The target is a stress-response A/B barrel domain-containing protein from Pseudomonadota.

Target sequence: MIHHLVLWQVRDDVADKAATLAEFKQRLEALIPLIPEIRLLRVGINELEGPTASDIALISSFNSWDDLDAYQNHPAHQEVVAFVKGVASERRAVDWAD

Starting nanobody, numbered sequentially rather than by an antibody scheme: EVQLQESGGGLVQAGGSLRLSCAASGRFFDLYSVGWFRQAPGKEREFVAEIDGFFDDTYYADSVKGRFTISRDNAKNTVYLQMNSLKPEDTAVYYCAAKFGDRRRYKYWGQGTQVTVSS

Predicted structure:
Amino acid sequence: MIHHLVLWQVRDDVADKAATLAEFKQRLEALIPLIPEIRLLRVGINELEGPTASDIALISSFNSWDDLDAYQNHPAHQEVVAFVKGVASERRAVDWAD
Amino acid sequence: EVQLQESGGGLVQAGGSLRLSCAASGRFFDLYSVGWFRQAPGKEREFVAEIDGFFDDTYYADSVKGRFTISRDNAKNTVYLQMNSLKPEDTAVYYCAAKFGDRRRYKYWGQGTQVTVSS
């Protein structure tokens, strides 16, 4: 099982940060019925206060590294990444197998 | 799917400059991380430079810092490697490569372009 965890910050200059986070979450979750390689996909919008908080997180799982690669290159996922590049200011990721 | 084609290699004297181009076909190329690698005869392929697909952050091997600059022109679907102050040790076949996401391994590779630096 491969786990893919991503944390993002949204840009400070977006007009409506809450609406942007809701759209970000909705676009990620819409991938579930479209990408059969996804075993788990959950999105959390941050409720932590303070300078170390990220704005939004993805937790996802895949059966193999090849399945994660298929997810990454899927056209529906690439549409989401195009949206994310327009609104994100920071990205951190951790991938691991167990 | 992305297809990559390098150009701009050639013969140059030490201290000279060359600009390599990596032209791409494929949708969303501006979202890919793109790297340059090089391989001299009898040596392993080594990393040269990368521009990431997330924020266009750039990374360089220590051996080329201050001499090489990677850049991207999204309107032309092209990534460049500007190589200044070239040394004979820079002689190699240069490859561009692309990956989508934060995978460690590059998935798509060009055919390579020869750079020869004479003393």

All the structures and changes in binding described here come from computation, not from experiment.

The first trial changed Phe100 to His in the binder's CDR3, where the phenyl ring lay against the target's Gln72, Gln78 and Val81. Predicted binding was reduced, and the starting design remained the template for further mutations. The mutant could not be placed reliably on the target, so its contacts are unknown. Histidine is smaller and more polar, and probably covers this helical surface less well.

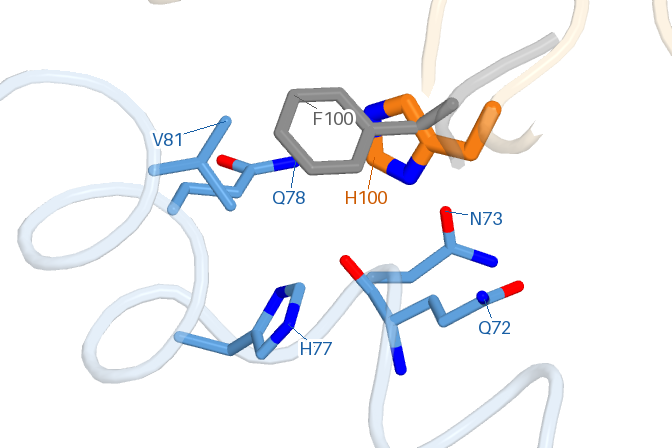
Phe100 to His near the target's Gln72, Gln78 and Val81, with the old side chain in gray, the new one in orange and target residues in blue. In every panel, a dashed line is a polar contact in that particular model; some don't hold up in repeat predictions, and the text doesn't count them.

Next came Arg27 to Lys in CDR1, at a residue that formed a salt bridge with the target's Glu79. Predicted binding was essentially unchanged, and the template stayed as it was. The lysine kept the positive charge but found no lasting contact with the target, which suggests that the bridge contributed little.

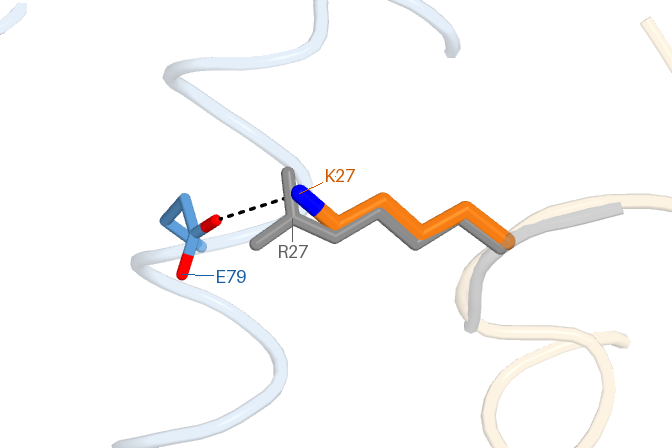
Arg27 to Lys beside the target's Glu79.

The third trial changed Asp102 to Ser in CDR3. The aspartate paired with the target's Arg91 but also sat near the like charge of its Asp95. The mutation was predicted to be tolerated, with no clear gain, and was not kept. Serine hydrogen-bonded to the target's Gln72 and Asp95, while the binder's Phe54 picked up contacts with Val84, Lys85 and Ala88. Losing an attraction and a repulsion together may have roughly balanced out.

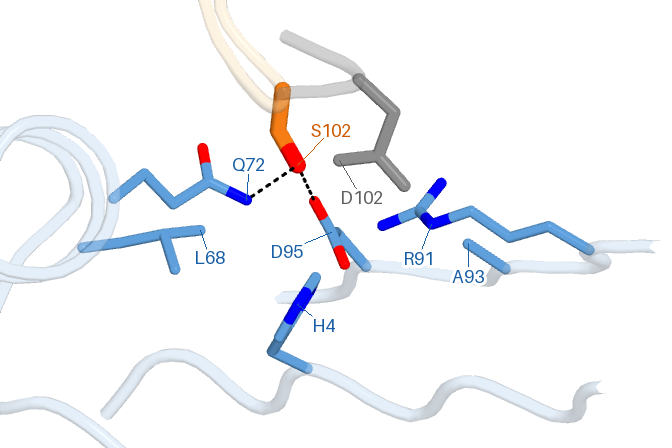
Asp102 to Ser among the target's Gln72, Arg91 and Asp95.

Trial 4 combined Phe54 to Met in CDR2 with Asp102 to Leu. Both old residues touched the target's Arg91, one by packing and the other through a salt bridge. Predicted binding improved, and the double mutant became the template. Met54 reached the target's Val84 and Lys85 as well as Arg91, and Leu102 settled against His4, Arg91 and Ala93 on its strands. The target's Lys85 lost both a salt bridge to the binder's Asp56 and a like-charge neighbor in Arg72. Nonpolar side chains plausibly suit the hydrocarbon stems of the target's lysine and arginine, though the credit cannot be divided between the mutations.

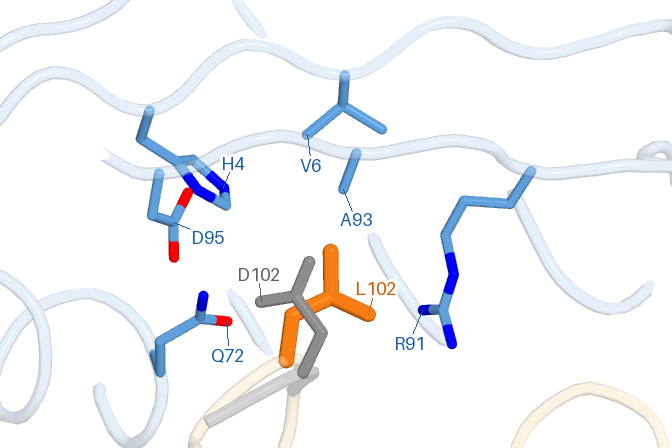
Asp102 to Leu near the target's His4, Arg91 and Ala93.

Met54 to Trp was then paired with Phe100 to Ser. In the template, the methionine touched the target's Val84, Lys85 and Arg91, and the phenylalanine touched Gln78 and Val81. The result was a large predicted loss, with no trustworthy placement of the binder. Tryptophan may have been too bulky, serine may have left a hydrophobic patch uncovered, or both.

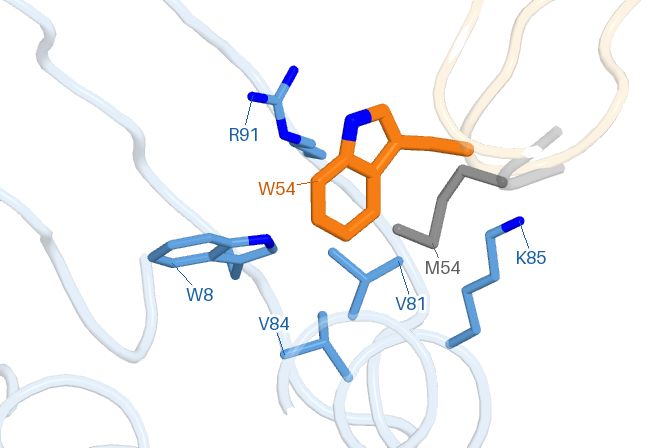
Met54 to Trp near the target's Val84, Lys85 and Arg91.

Trial 6 made two CDR3 mutations, Phe100 to Trp and Lys107 to Arg. The phenylalanine rested on the target's Gln78 and Val81, and the lysine formed a salt bridge with Asp69. Together they were predicted to be damaging, and neither was kept. Arg107 preserved the bridge, while Trp100 held the old contacts and also reached the target's Gln72, hydrogen-bonding to its backbone. These contacts do not explain the loss.

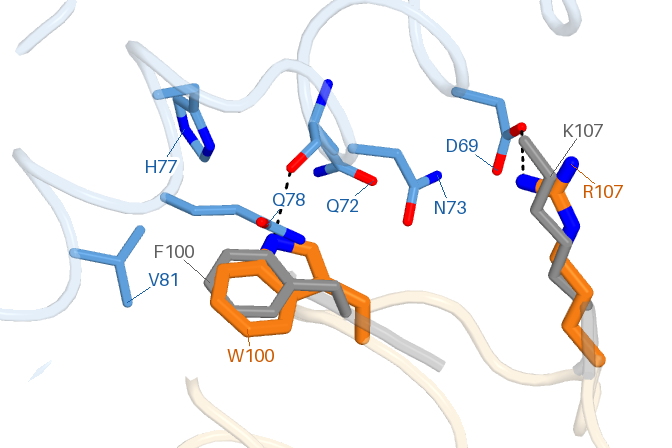
Phe100 to Trp and Lys107 to Arg, with the target's Asp69, Gln72, Gln78 and Val81.

Trial 7 changed Arg103 to Asn in CDR3. The arginine lay along the target's Asp69 and Gln72 and made a salt bridge with the aspartate. This mutation was predicted to be advantageous and joined Met54 and Leu102 in the template. Asn103 stayed against the target's Gln72 and hydrogen-bonded to Asn73. Its neighbors gained too: the backbone of Leu102 bonded to the target's Gln72, and Arg104 came to rest on Trp65. The short amide probably let the whole loop sit better against the helix.

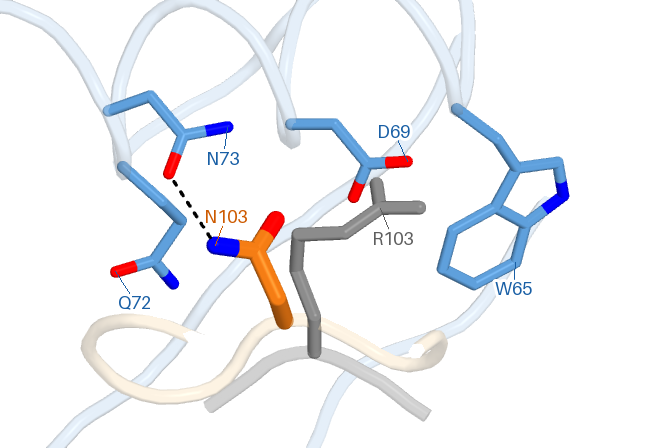
Arg103 to Asn beside the target's Asp69, Gln72 and Asn73.

Leu102 to Tyr followed. The leucine touched the target's His4 and Arg91 and made the backbone hydrogen bond to Gln72. Predicted binding fell, so leucine stayed. Tyrosine retained only the Arg91 contact, and the binder's Met54 lost its own hold on that arginine. The long, rigid ring seems to fit poorly here and to disturb the neighboring loop.

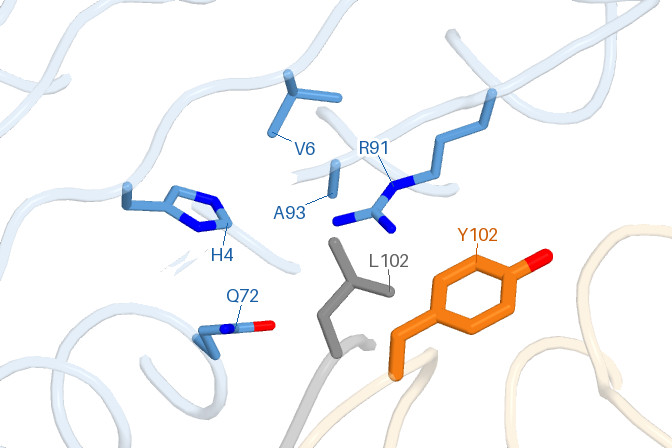
Leu102 to Tyr near the target's His4, Gln72 and Arg91.

Trial 9 changed Phe28 to Tyr in CDR1, where the ring lay across the target's Gln78, Glu79 and Ala82. There was no real change in predicted binding, and the template kept phenylalanine. Tyrosine preserved the packing and added a hydrogen bond to Glu79, while the binder's Asp30 gained a salt bridge with the target's Lys85. Such polar contacts may be worth little when water can satisfy the same groups.

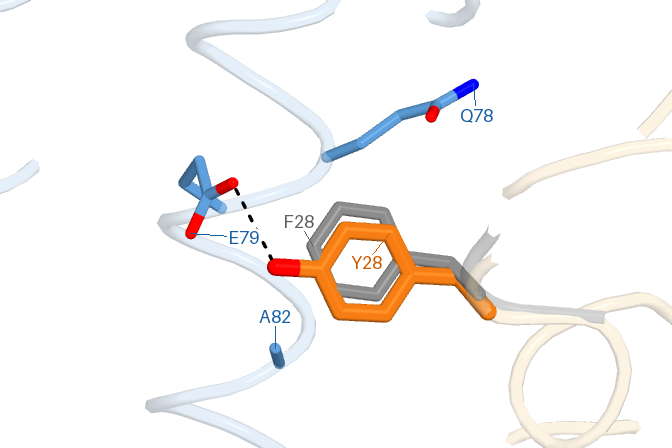
Phe28 to Tyr against the target's Gln78, Glu79 and Ala82.

Trial 10 combined Arg104 to Tyr with Lys107 to Ser in CDR3. The arginine lay against the target's Trp65 and formed a salt bridge with Asp69, whereas the lysine now only grazed Asn73. Predicted binding was sharply reduced. Tyr104 made no persistent contact, and Ser107 merely brushed the target's Asp69. The hydrogen bonds from the binder's Leu102 and Asn103 disappeared, as did the contact between Met54 and the target's Arg91. Arg104 may anchor the loop, although it was not changed alone.

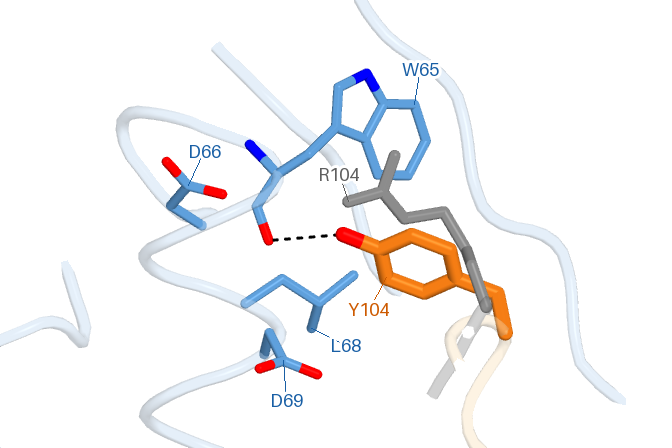
Arg104 to Tyr near the target's Trp65 and Asp69.

Met54 to Thr was tried by itself, replacing the side chain that spanned the target's Val84, Lys85 and Arg91. It brought a predicted loss and was set aside. Threonine touched Arg91 and hydrogen-bonded to it, but no longer reached Val84 or Lys85. The new bond apparently could not replace the coverage of a longer, nonpolar chain.

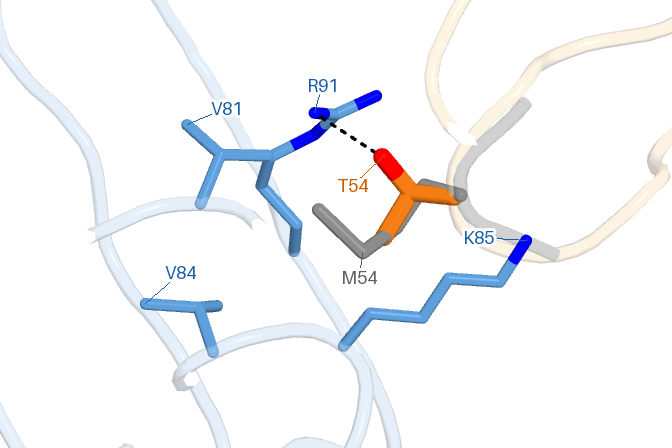
Met54 to Thr near the target's Val84, Lys85 and Arg91.

Trial 12 paired Met54 to Tyr with Asn103 to Lys. The methionine lay on the target's Val84, Lys85 and Arg91, and the asparagine engaged Gln72 and Asn73. The combination was predicted to be highly damaging, and the binder's position became too uncertain to read contacts from. Either mutation could be responsible, since they put an aromatic ring back at position 54 and a long, positive side chain back at 103.

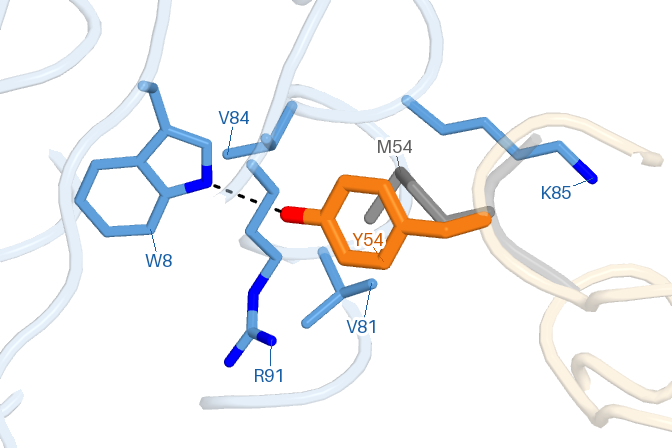
Met54 to Tyr near the target's Val84, Lys85 and Arg91.

Next was Leu31 to Phe in CDR1, where leucine nestled among the target's Val81, Ala82 and Lys85. This single mutation caused a large predicted loss. Phenylalanine still touched Ala82 and Lys85 but had lost Val81. Both side chains are hydrophobic, so shape is the likely issue: a branched leucine can sit between helical turns where a broad, flat ring may not.

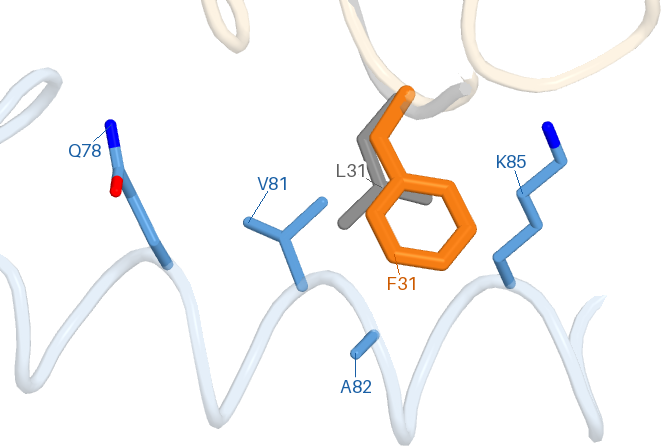
Leu31 to Phe beside the target's Val81, Ala82 and Lys85.

Trial 14 combined Phe28 to His with Leu102 to Thr. The phenylalanine covered the target's Gln78, Glu79 and Ala82, while the leucine contacted His4, Arg91 and Gln72. Predicted binding dropped steeply. His28 was left touching only Glu79 and Thr102 only Arg91, each with a hydrogen bond. The binder's Asp30 gained a salt bridge to the target's Lys85, but Met54 slipped off Arg91. Trading nonpolar coverage for polar contacts probably hurt, though the cost at each site is unknown.

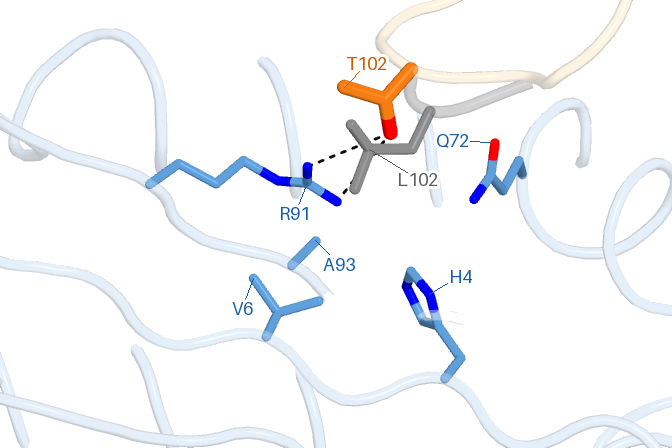
Leu102 to Thr near the target's His4, Gln72 and Arg91.

Phe28 to Tyr returned in trial 15, alongside Lys107 to Gln. The phenylalanine lay over the target's Gln78, Glu79 and Ala82, and the lysine hardly reached Asn73. The pair was predicted to be tolerated, offering no clear advantage, and the template was unchanged. Tyr28 again kept the packing and bonded to Glu79, and Gln107 hydrogen-bonded to Asn73. Since tyrosine alone had also been neutral, this template appears not to need a charge at position 107.

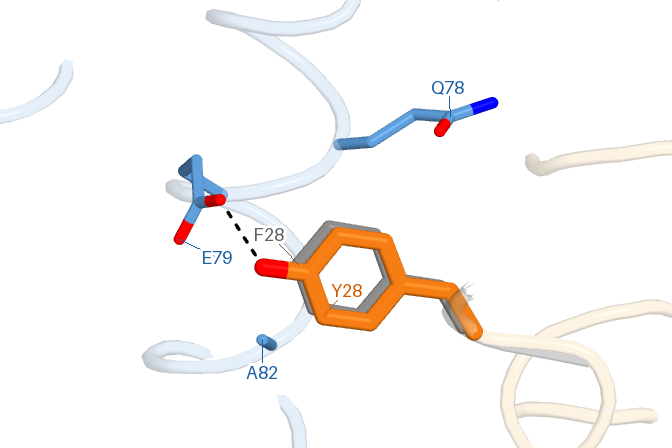
Phe28 to Tyr with the target's Gln78, Glu79 and Ala82.

Trial 16 joined Asp30 to Met with Leu31 to Phe in CDR1. The aspartate's backbone hydrogen-bonded to the target's Lys85, and the leucine touched Val81, Ala82 and Lys85. Predicted binding was greatly reduced. Met30 kept the backbone bond, but Phe31 again missed Val81, and the binder's Phe28 lost contact with the target's Ala82. Phe31 had produced a large predicted loss alone, so it could account for this one, leaving the effect of Met30 unclear.

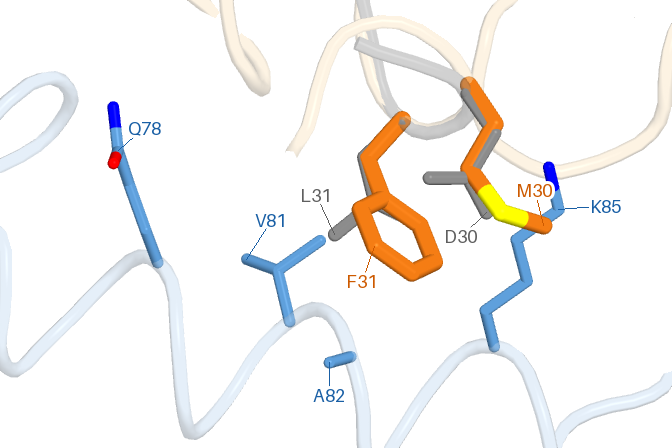
Leu31 to Phe and Asp30 to Met, near the target's Val81, Ala82 and Lys85.

Arg27 to Asn was then combined with Phe55 to Met in CDR2. The arginine paired with the target's Glu79, and the phenylalanine stretched along Ala88, Ser89, Glu90 and Arg91. A large predicted loss followed. Asn27 had no stable partner, and Met55 kept the old contacts except for Arg91. The binder's Asp56 regained its bridge to the target's Lys85, while Phe28 came away from Ala82. Losing the Glu79 bridge had mattered little in the starting design, so the missing ring at 55 is the likelier cause, though it was not tested separately.

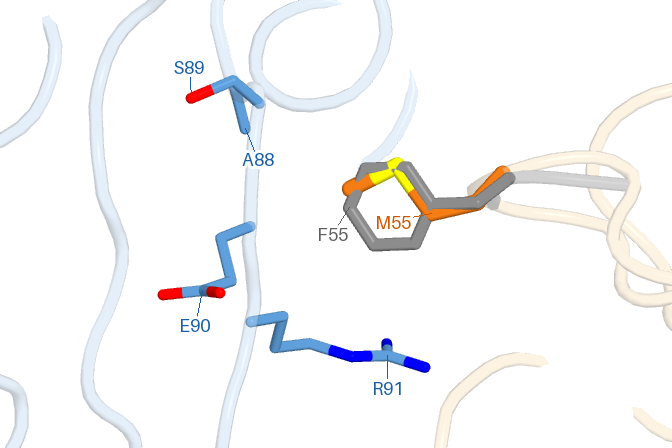
Phe55 to Met along the target's Ala88, Ser89, Glu90 and Arg91.

Trial 18 changed Phe100 to Pro, removing the ring that rested on the target's Gln78 and Val81. The mutation was predicted to be severely damaging. Proline only skimmed the target's Gln72, Asn73 and Gln78. Elsewhere, the binder's Phe28 lost its contact with Ala82, Tyr32 its hydrogen bond to Gln78, and Leu102 its backbone bond to Gln72. Proline offers little surface and constrains the backbone, which probably unsettled both CDR3 and CDR1.

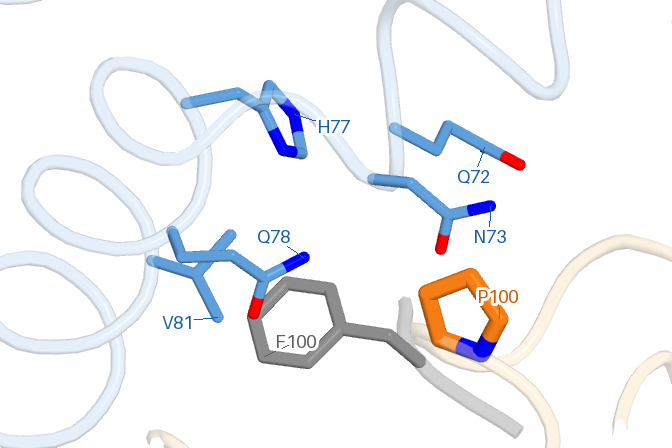
Phe100 to Pro near the target's Gln72, Asn73, Gln78 and Val81.

The best design overall was the template from trial 7, carrying Phe54 to Met, Asp102 to Leu and Arg103 to Asn. Its predicted binding was much improved over the start, and its interface was modelled with moderate confidence.

Final sequence: EVQLQESGGGLVQAGGSLRLSCAASGRFFDLYSVGWFRQAPGKEREFVAEIDGMFDDTYYADSVKGRFTISRDNAKNTVYLQMNSLKPEDTAVYYCAAKFGLNRRYKYWGQGTQVTVSS

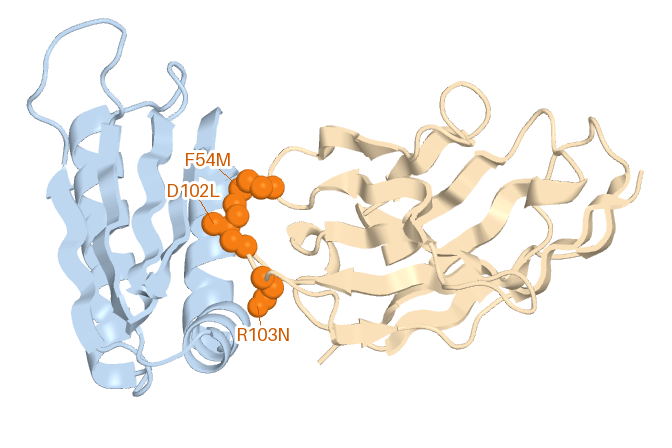
The final complex, with the target in pale blue, the binder in pale orange and the side chains that differ from the start as orange spheres.

On the target's helix from Gln78 to Lys85, the predictions favor closely fitted hydrophobic side chains: leucine at binder position 31, phenylalanine at 100, and phenylalanine or tyrosine at 28. Around the target's Arg91, they favor a flexible methionine at 54, a leucine at 102 that also reaches His4, and probably an aromatic ring at 55. Toward the target's Trp65 to Asn73, they favor a short, neutral asparagine at 103, with Arg104 likely valuable for engaging Trp65 and Asp69. Positions 27 and 107 appear more forgiving.

The predictions argue against phenylalanine at 31, threonine at 54, tyrosine at 102, and histidine or proline at 100. Large rings at 54 also look risky, although tryptophan and tyrosine were tried only alongside other mutations. Above all, they favor keeping the packing intact, since designs that gave it up did not recover their predicted binding through new hydrogen bonds or salt bridges.